Mutations in an antibody Fv modelled against a Salicibibacter DUF1642 protein

The binder covered a largely helical surface of a DUF1642 domain-containing protein from Salicibibacter, where aromatic side chains lay among charged, mostly acidic ones. All structures were computed, and each mutation's effect was judged from the modelled interface rather than measured.

Target: MEIKKPVLTKEQAECLDYWGRWDRIKDEMVLQHLSKKWGSKEDKCLNDLSNKDFITAVYYGYEVEKTPEEAAKQYYDCLSNGQRFSVTKTLNILGIEVGGINKDVGE

Starting Fv: VH: QVQLVQSGAEVRKPGASVKVSCKASGDTFSNYELSWVRQAPGQGLEWMGSIELMFGETAYAQKFQGRVTITADESTSTAYMELSSLRSEDTAIYYCARLPSPFFKSSSWGKGTLVTVSS VL: DIQMTQSPSTLSASIGDRVTITCRASEGISSYLAWYQQKPGKAPKLLIYKASNLASGAPSRFSGSGSGTDFTLTISSLQPDDFATYYCQQDKRLPYTFGGGTKLEIK

Predicted structure:
């Protein structure tokens, strides 16, 4: 059974980005989490991570959640041209705009 | 909102030490980072070091490693920077600052403390 | 250490001009770059954080762009209050580093 990287919210990932610039505090971060004492408003989101997920994220890494639009774009990029056309047409019929599929990404 | 109030100007002879204080007021003294940045006359900004306030970890620019010590006292909401073995090249304005980070999407700067090193 | 190379070091411009200042990192810093304005005798003032986000209180004529290693600060229409020295700074990894500065002068 392989250990999967946890999927973090964007807020959780921003918290870990800050701590990651401080290479020497990983063990202290884990000890803080095990005590369940992330008390500041900016850090409280970390309390939603299980001990396993937090430890995995700190030592082995993590993925960041995608918006539905980002997930759709990732799926679309793996498709053939014919499949891409079908997705684009379906989104247009539904009136849904997704950047990088049926809307310019510069907007 | 954090306001940073620094101690007053200092004059020192070469070889001495100086300790500059930076008191945070307004908002709660954060468990986040405070940085010290200096600027010699007519020169650019130079990051000296920072302290992460939750765990007390410090990091210093290599140029200052061994001469600078950054500390904080949570009970008084005050950070300190001590620079030892002063030289004339250390004449500068010393700023404390809370720089942007994922936790602080703004910045706060003290007004600066002039340290003059002259024989 | 991540070196920040700022260009130009001095820039002469007229009121109303569009001004662009560049900053290059010696290695990838994602979007962890800030822009500061400093006037003589004053502490630096944050203009842009995380490469492209306008800081509170900064005029809307300032904008930032870039990711990775190449970043720009743009002033869309130069005003008299904008004649100052501008610094970029990376905050991706300790030790933090500043660019050498760009002095923006009249004419």
């Amino acid at each position: 059974m392989e250990i999967k990287k946890p999927v973090l919210t964007k807020e959780q990932a921003e918290c870990l980005d800050y701590w990651g610039r401080w290479d020497r505090i990983k063990d202290e971060m884990v000890l803080q989490h095990l005590s369940k004492k992330w008390g500041s408003k900016e850090d409280k989101c970390l309390n939603d991570l299980s001990n396993k997920d937090f430890i995995t994220a700190v030592y082995y890494g993590y993925e960041v959640e995608k918006t539905p639009e980002e997930a759709a774009k990732q799926y679309y990029d793996c498709l053939s041209n014919g499949q891409r056309f079908s997705v684009t047409k379906t989104l247009n019929i539904l009136g849904i705009e997704v950047g990088g599929i049926n809307k310019d990404v510069g907007e | 909102q954090v306001q940073l109030v620094q101690s007053g100007a200092e004059v020192r002879k070469p070889g001495a030490s100086v300790k500059v204080s930076c008191k945070a007021s307004g908002d709660t003294f954060s468990n986040y980072e405070l940085s010290w940045v200096r600027q010699a006359p007519g020169q650019g900004l130079e990051w000296m070091g920072s302290i992460e306030l939750m765990f007390g970890e410090t990091a210093y620019a290599q140029k200052f490693q061994g001469r600078v010590t950054i500390t904080a006292d949570e009970s008084t909401s005050t950070a300190y920077m001590e620079l030892s073995s002063l030289r004339s090249e250390d004449t500068a304005i010393y700023y404390c600052a809370r720089l942007p980070s994922p936790f602080f999407k703004s910045s706060s700067w003290g007004k600066g403390t002039l340290v003059t090193v002259s024989s | 250490d991540i070196q920040m190379t700022q260009s130009p070091s001095t820039l002469s411009a007229s009121i109303g001009d569009r001004v662009t200042i560049t900053c290059r990192a010696s290695e990838g810093i994602s979007s962890y770059l800030a822009w500061y304005q400093q006037k003589p005798g004053k502490a630096p003032k944050l203009l842009i954080y995380k490469a492209s986000n306008l800081a509170s209180g900064a005029p809307s004529r300032f904008s930032g762009s870039g990711s990775g290693t190449d970043f720009t600060l743009t002033i869309s229409s130069l005003q008299p209050d904008d004649f100052a020295t501008y610094y970029c700074q990376q905050d991706k990894r300790l030790p933090y580093t500043f660019g050498g500065g760009t002095k923006l002068e009249i004419k």

Numbering is sequential along each chain. Residues labelled heavy or light belong to the binder, and all others to the target. Initially, heavy CDR2 covered W19, W22 and I25, heavy CDR3 lay against E14, Y18 and E42, and the light chain met D17 and R21. Each step was compared with the parent, the best design up to that point.

Step 1. With heavy F to D at position 55 and F to M at position 103, predicted binding was much weaker. Heavy F55 had rested against W19, I25, E28, M29 and Q32, and heavy F103 against C15, Y18, W19 and E42. The variant could not be placed reliably. Aspartate probably suited the partly hydrophobic site beside E28 poorly, although neither mutation was tested alone.

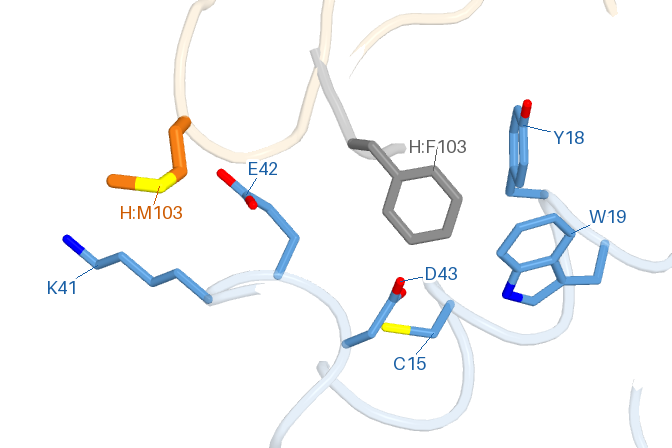
Heavy F103M near target C15, Y18 and W19, overlaid on the parent's pose, with the old side chain gray, the new one orange and target residues blue. These views use one predicted model apiece and draw its polar contacts as dashes; some don't hold up in repeat predictions, and the text doesn't count them.

Step 2. Heavy P to S at position 102 and F to W at position 103 left predicted binding essentially unchanged. Serine only grazed E14 and R21, whereas proline had contacted E14 and Y18. Tryptophan retained C15, Y18 and E42 but not W19, suggesting that another ring could serve here. The parent was kept.

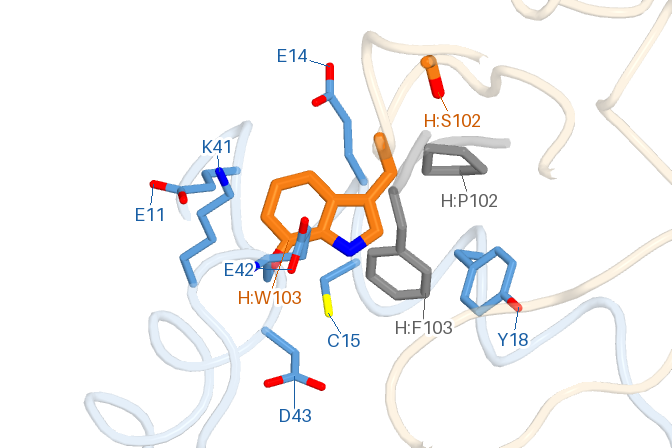
Heavy P102S and F103W with target E14, C15, Y18 and E42.

Step 3. Heavy S to E at position 101, with light L to N at position 94, was predicted to destabilize the complex. Heavy S101 had touched Y18, and light L94 had lain against R21 and W22. No dependable pose emerged; added charge near an acidic surface or lost hydrophobic contact could have been responsible.

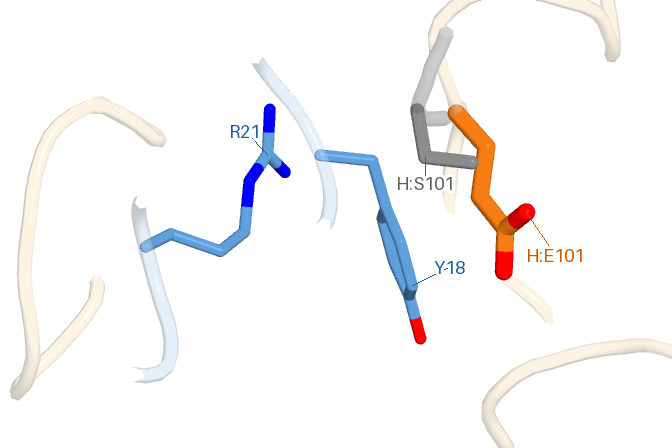
Heavy S101E near target Y18 and R21, overlaid on the parent's pose.

Step 4. Light Y to K at position 32 and L to F at position 94 gave a better predicted binder, which became the parent. Lysine replaced tyrosine's hydrogen bond to D17 with a salt bridge, despite the nearby positive charge of R21. Phenylalanine kept leucine's contacts with R21 and W22, while light Y96 lost its packing against R21. Either the charge pair or the larger nonpolar face may have helped.

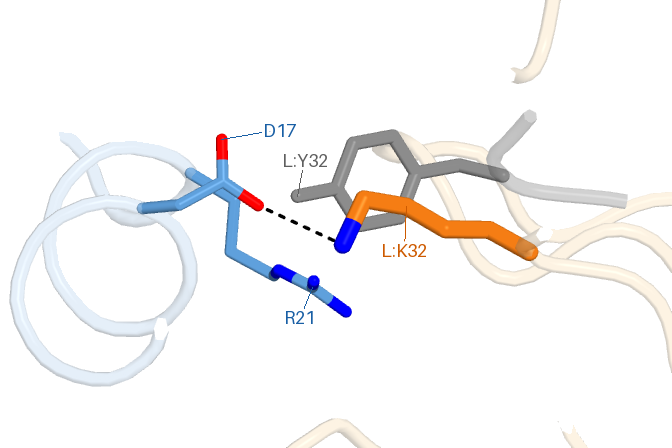
Light Y32K with target D17 and R21.

Step 5. Predicted binding was weaker after heavy M to T at position 54 and P to E at position 102. The shorter threonine kept W19 but lost W38. Glutamate gave up proline's contact with Y18 and sat near E14 and D17, where repulsion was likely. Heavy F103 also lost contact with W19.

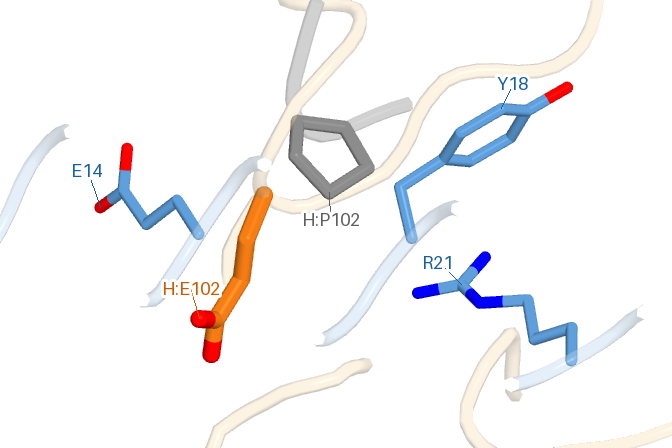
Heavy P102E with target E14, Y18 and R21.

Step 6. Heavy E to I at position 33 and E to R at position 57 were predicted to impair binding severely. Heavy E33 had hydrogen-bonded to Y18 and contacted both it and W22, while heavy E57 had lain against W22 and I25. Isoleucine's side chain cannot hydrogen-bond, but without a trustworthy pose the cause remained uncertain.

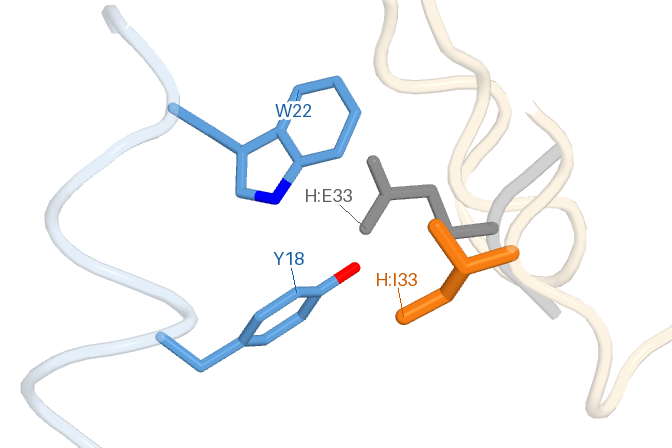
Heavy E33I near target Y18 and W22, overlaid on the parent's pose.

Step 7. The variant with heavy L to P at position 53 and F to Y at position 55 was a poorer predicted binder. Neither residue at heavy position 53 made a lasting contact. The pose shifted: tyrosine left the site around W19 and M29, met D23 and R24, and hydrogen-bonded to D27, while heavy E33 lost Y18. The hydroxyl may have fitted the old site badly, or proline may have reshaped the loop.

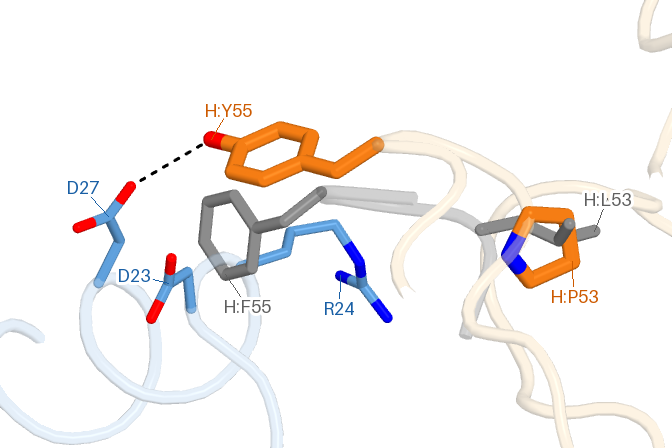
Heavy L53P and F55Y with target D23, R24 and D27, the parent overlaid on the variant's pose.

Step 8. Light K to L at position 92 and F to Y at position 94 weakened predicted binding. Leucine lost lysine's marginal contact with R21, and tyrosine held W22 but not R21. A new salt bridge between heavy E57 and R24 evidently did not compensate.

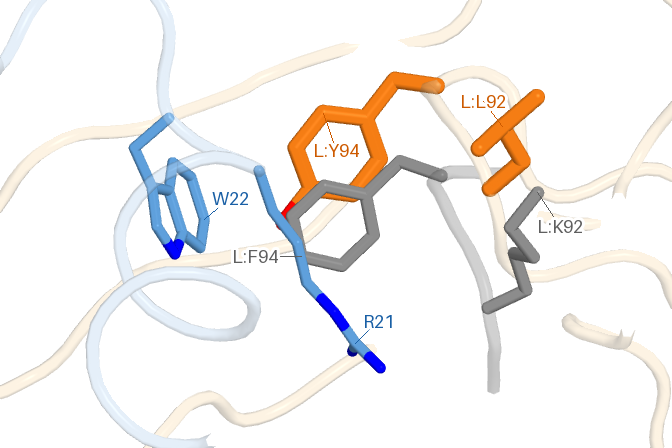
Light K92L and F94Y with target R21 and W22.

Step 9. Heavy S to N at position 101 and F to H at position 103 were predicted to stabilize the complex, and both were carried forward. Asparagine contacted Y18, as serine had. Histidine lost W19 but stayed against C15, Y18 and E42, adding hydrogen bonds to D43 and the E42 backbone. A polar ring plausibly suited this acidic edge, though its contribution was not isolated.

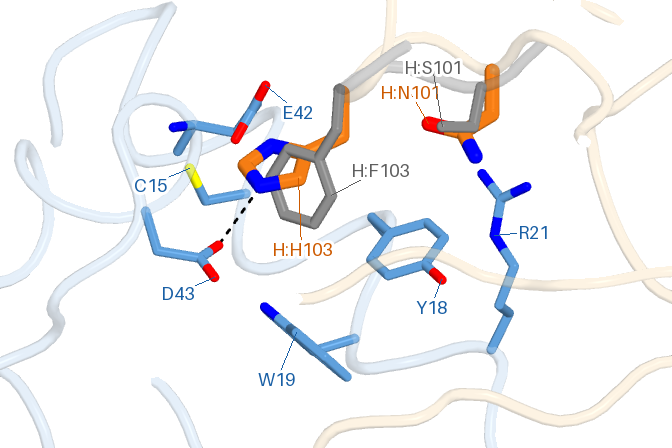
Heavy S101N and F103H with target Y18, E42 and D43.

Step 10. Predicted binding was far weaker with F to I at both heavy position 55 and light position 94. Heavy I55 retained only I25 from the broad site phenylalanine had filled, light I94 lost R21 and W22, and the binder shifted. Hydrophobicity alone appeared insufficient at one or both positions.

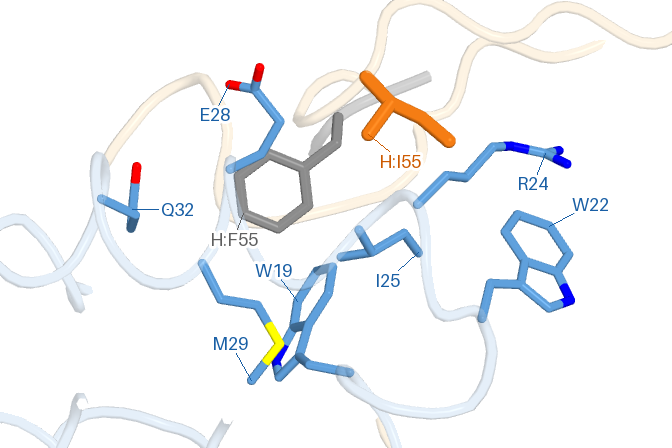
Heavy F55I with target W19, I25, M29 and Q32.

Step 11. Light Y to F at position 96, made alone, was predicted to impair binding. Removing the hydroxyl abolished the hydrogen bond to R21 and left only a glancing contact, implying that this bond mattered.

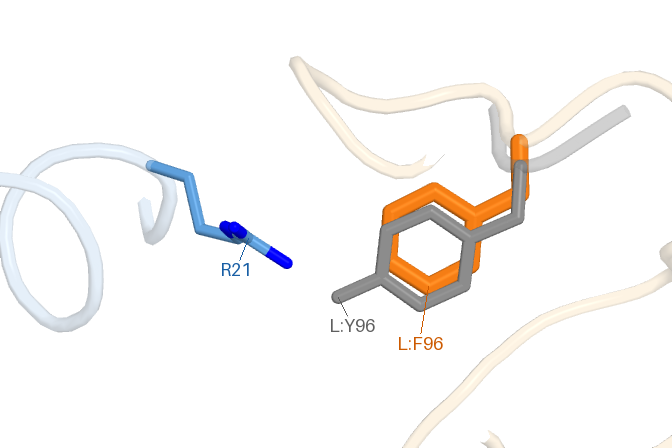
Light Y96F with target R21.

Step 12. F to Y at both heavy position 104 and light position 94 produced a much poorer predicted binder. Heavy Y104 preserved the contacts with Y18 and E42. Light Y94 again kept W22 and lost R21, although light K92 gained a backbone hydrogen bond to that arginine. These modest differences did not explain the size of the decline.

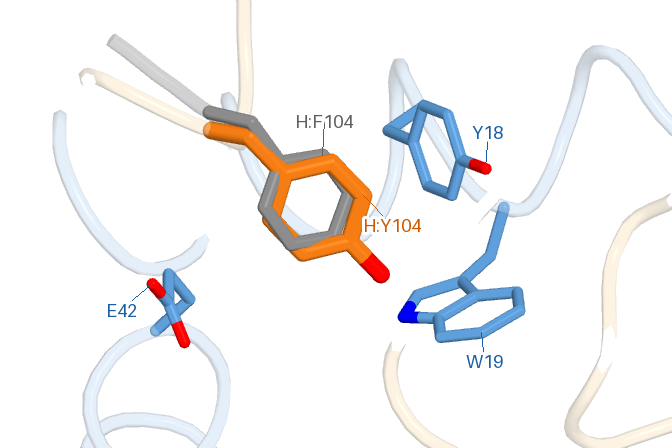
Heavy F104Y with target Y18, W19 and E42.

Step 13. Heavy P to Y at position 102 strengthened predicted binding, giving a new parent. Proline had by then only brushed E14 and R21. Tyrosine lay against E14, C15, Y18 and E42 and hydrogen-bonded to the E42 backbone, apparently filling space that proline, serine and glutamate had not. Salt bridges also appeared from light D91 to R21 and from light K92 to D17.

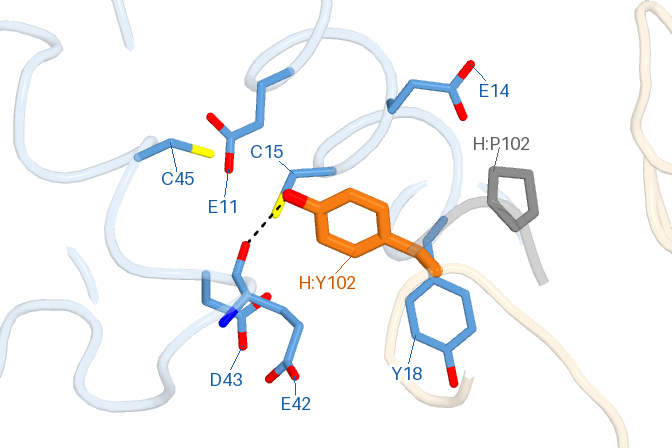
Heavy P102Y with target E14, C15, Y18 and E42.

Step 14. Heavy E to V at position 52 and F to M at position 55 were predicted to destabilize the complex greatly. Valine still touched W19 and W22, and methionine kept all of phenylalanine's partners, so local contacts offered little explanation. Elsewhere, the salt bridges of light D91 and light K92 disappeared, and heavy E57 lay close to the like-charged E28.

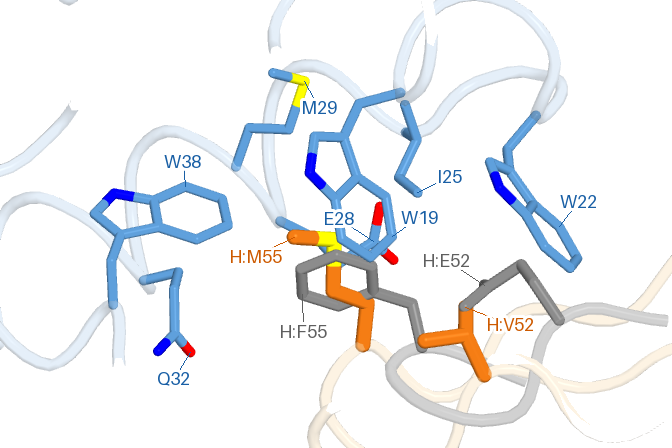
Heavy E52V and F55M with target W19, W22, I25 and M29.

Step 15. Heavy E to A at position 57 and P to A at position 100 made little difference to predicted binding, and the parent was retained. Heavy A57 kept W22 but lost I25, while heavy position 100 remained without steady contact. Heavy Y102 lost C15 but gained hydrogen bonds to D17, R21 and the Y18 backbone, possibly offsetting the losses.

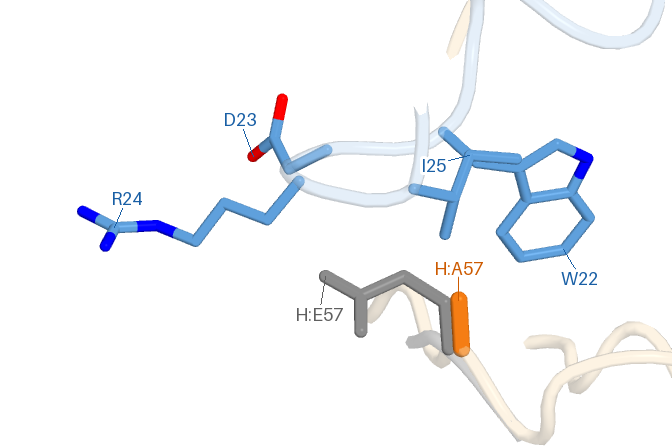
Heavy E57A with target W22 and I25.

The best design came from step 13 and carried light Y32K and L94F with heavy S101N, P102Y and F103H. Its predicted binding was much stronger than that of the starting Fv, although the modelled interface was only moderately confident.

Final Fv: VH: QVQLVQSGAEVRKPGASVKVSCKASGDTFSNYELSWVRQAPGQGLEWMGSIELMFGETAYAQKFQGRVTITADESTSTAYMELSSLRSEDTAIYYCARLPNYHFKSSSWGKGTLVTVSS VL: DIQMTQSPSTLSASIGDRVTITCRASEGISSKLAWYQQKPGKAPKLLIYKASNLASGAPSRFSGSGSGTDFTLTISSLQPDDFATYYCQQDKRFPYTFGGGTKLEIK

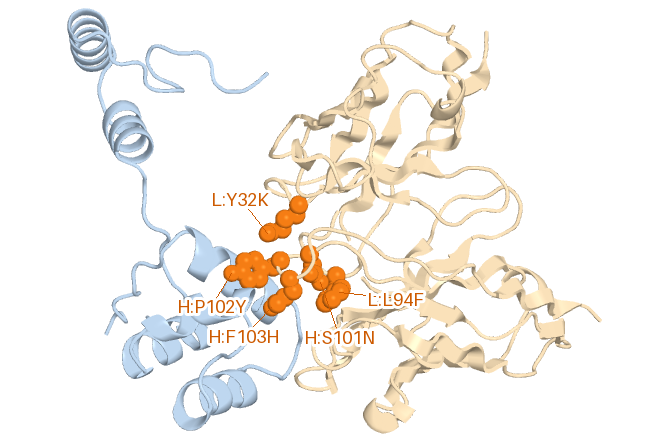
The final complex, with the target pale blue, the binder pale orange and side chains that differ from the start as orange spheres.

For this target, the predictions favored rings against the aromatic surface and polar partners for its charged rim. The clearest evidence supported tyrosine at heavy position 102, against Y18 and E42, and at light position 96, hydrogen-bonded to R21. Paired mutations suggested histidine at heavy position 103 for D43, lysine at light position 32 for D17, and phenylalanine at light position 94 for R21 and W22. Heavy F55, beside W19 and M29, seemed worth preserving, since every variant replacing it fared worse, albeit always with a second mutation. Heavy E33, E52 and M54 also covered the aromatic surface, whereas heavy positions 57 and 100 tolerated alanine. The predictions argued against acidic residues at heavy positions 55, 101 and 102, and against assuming that phenylalanine and tyrosine were interchangeable.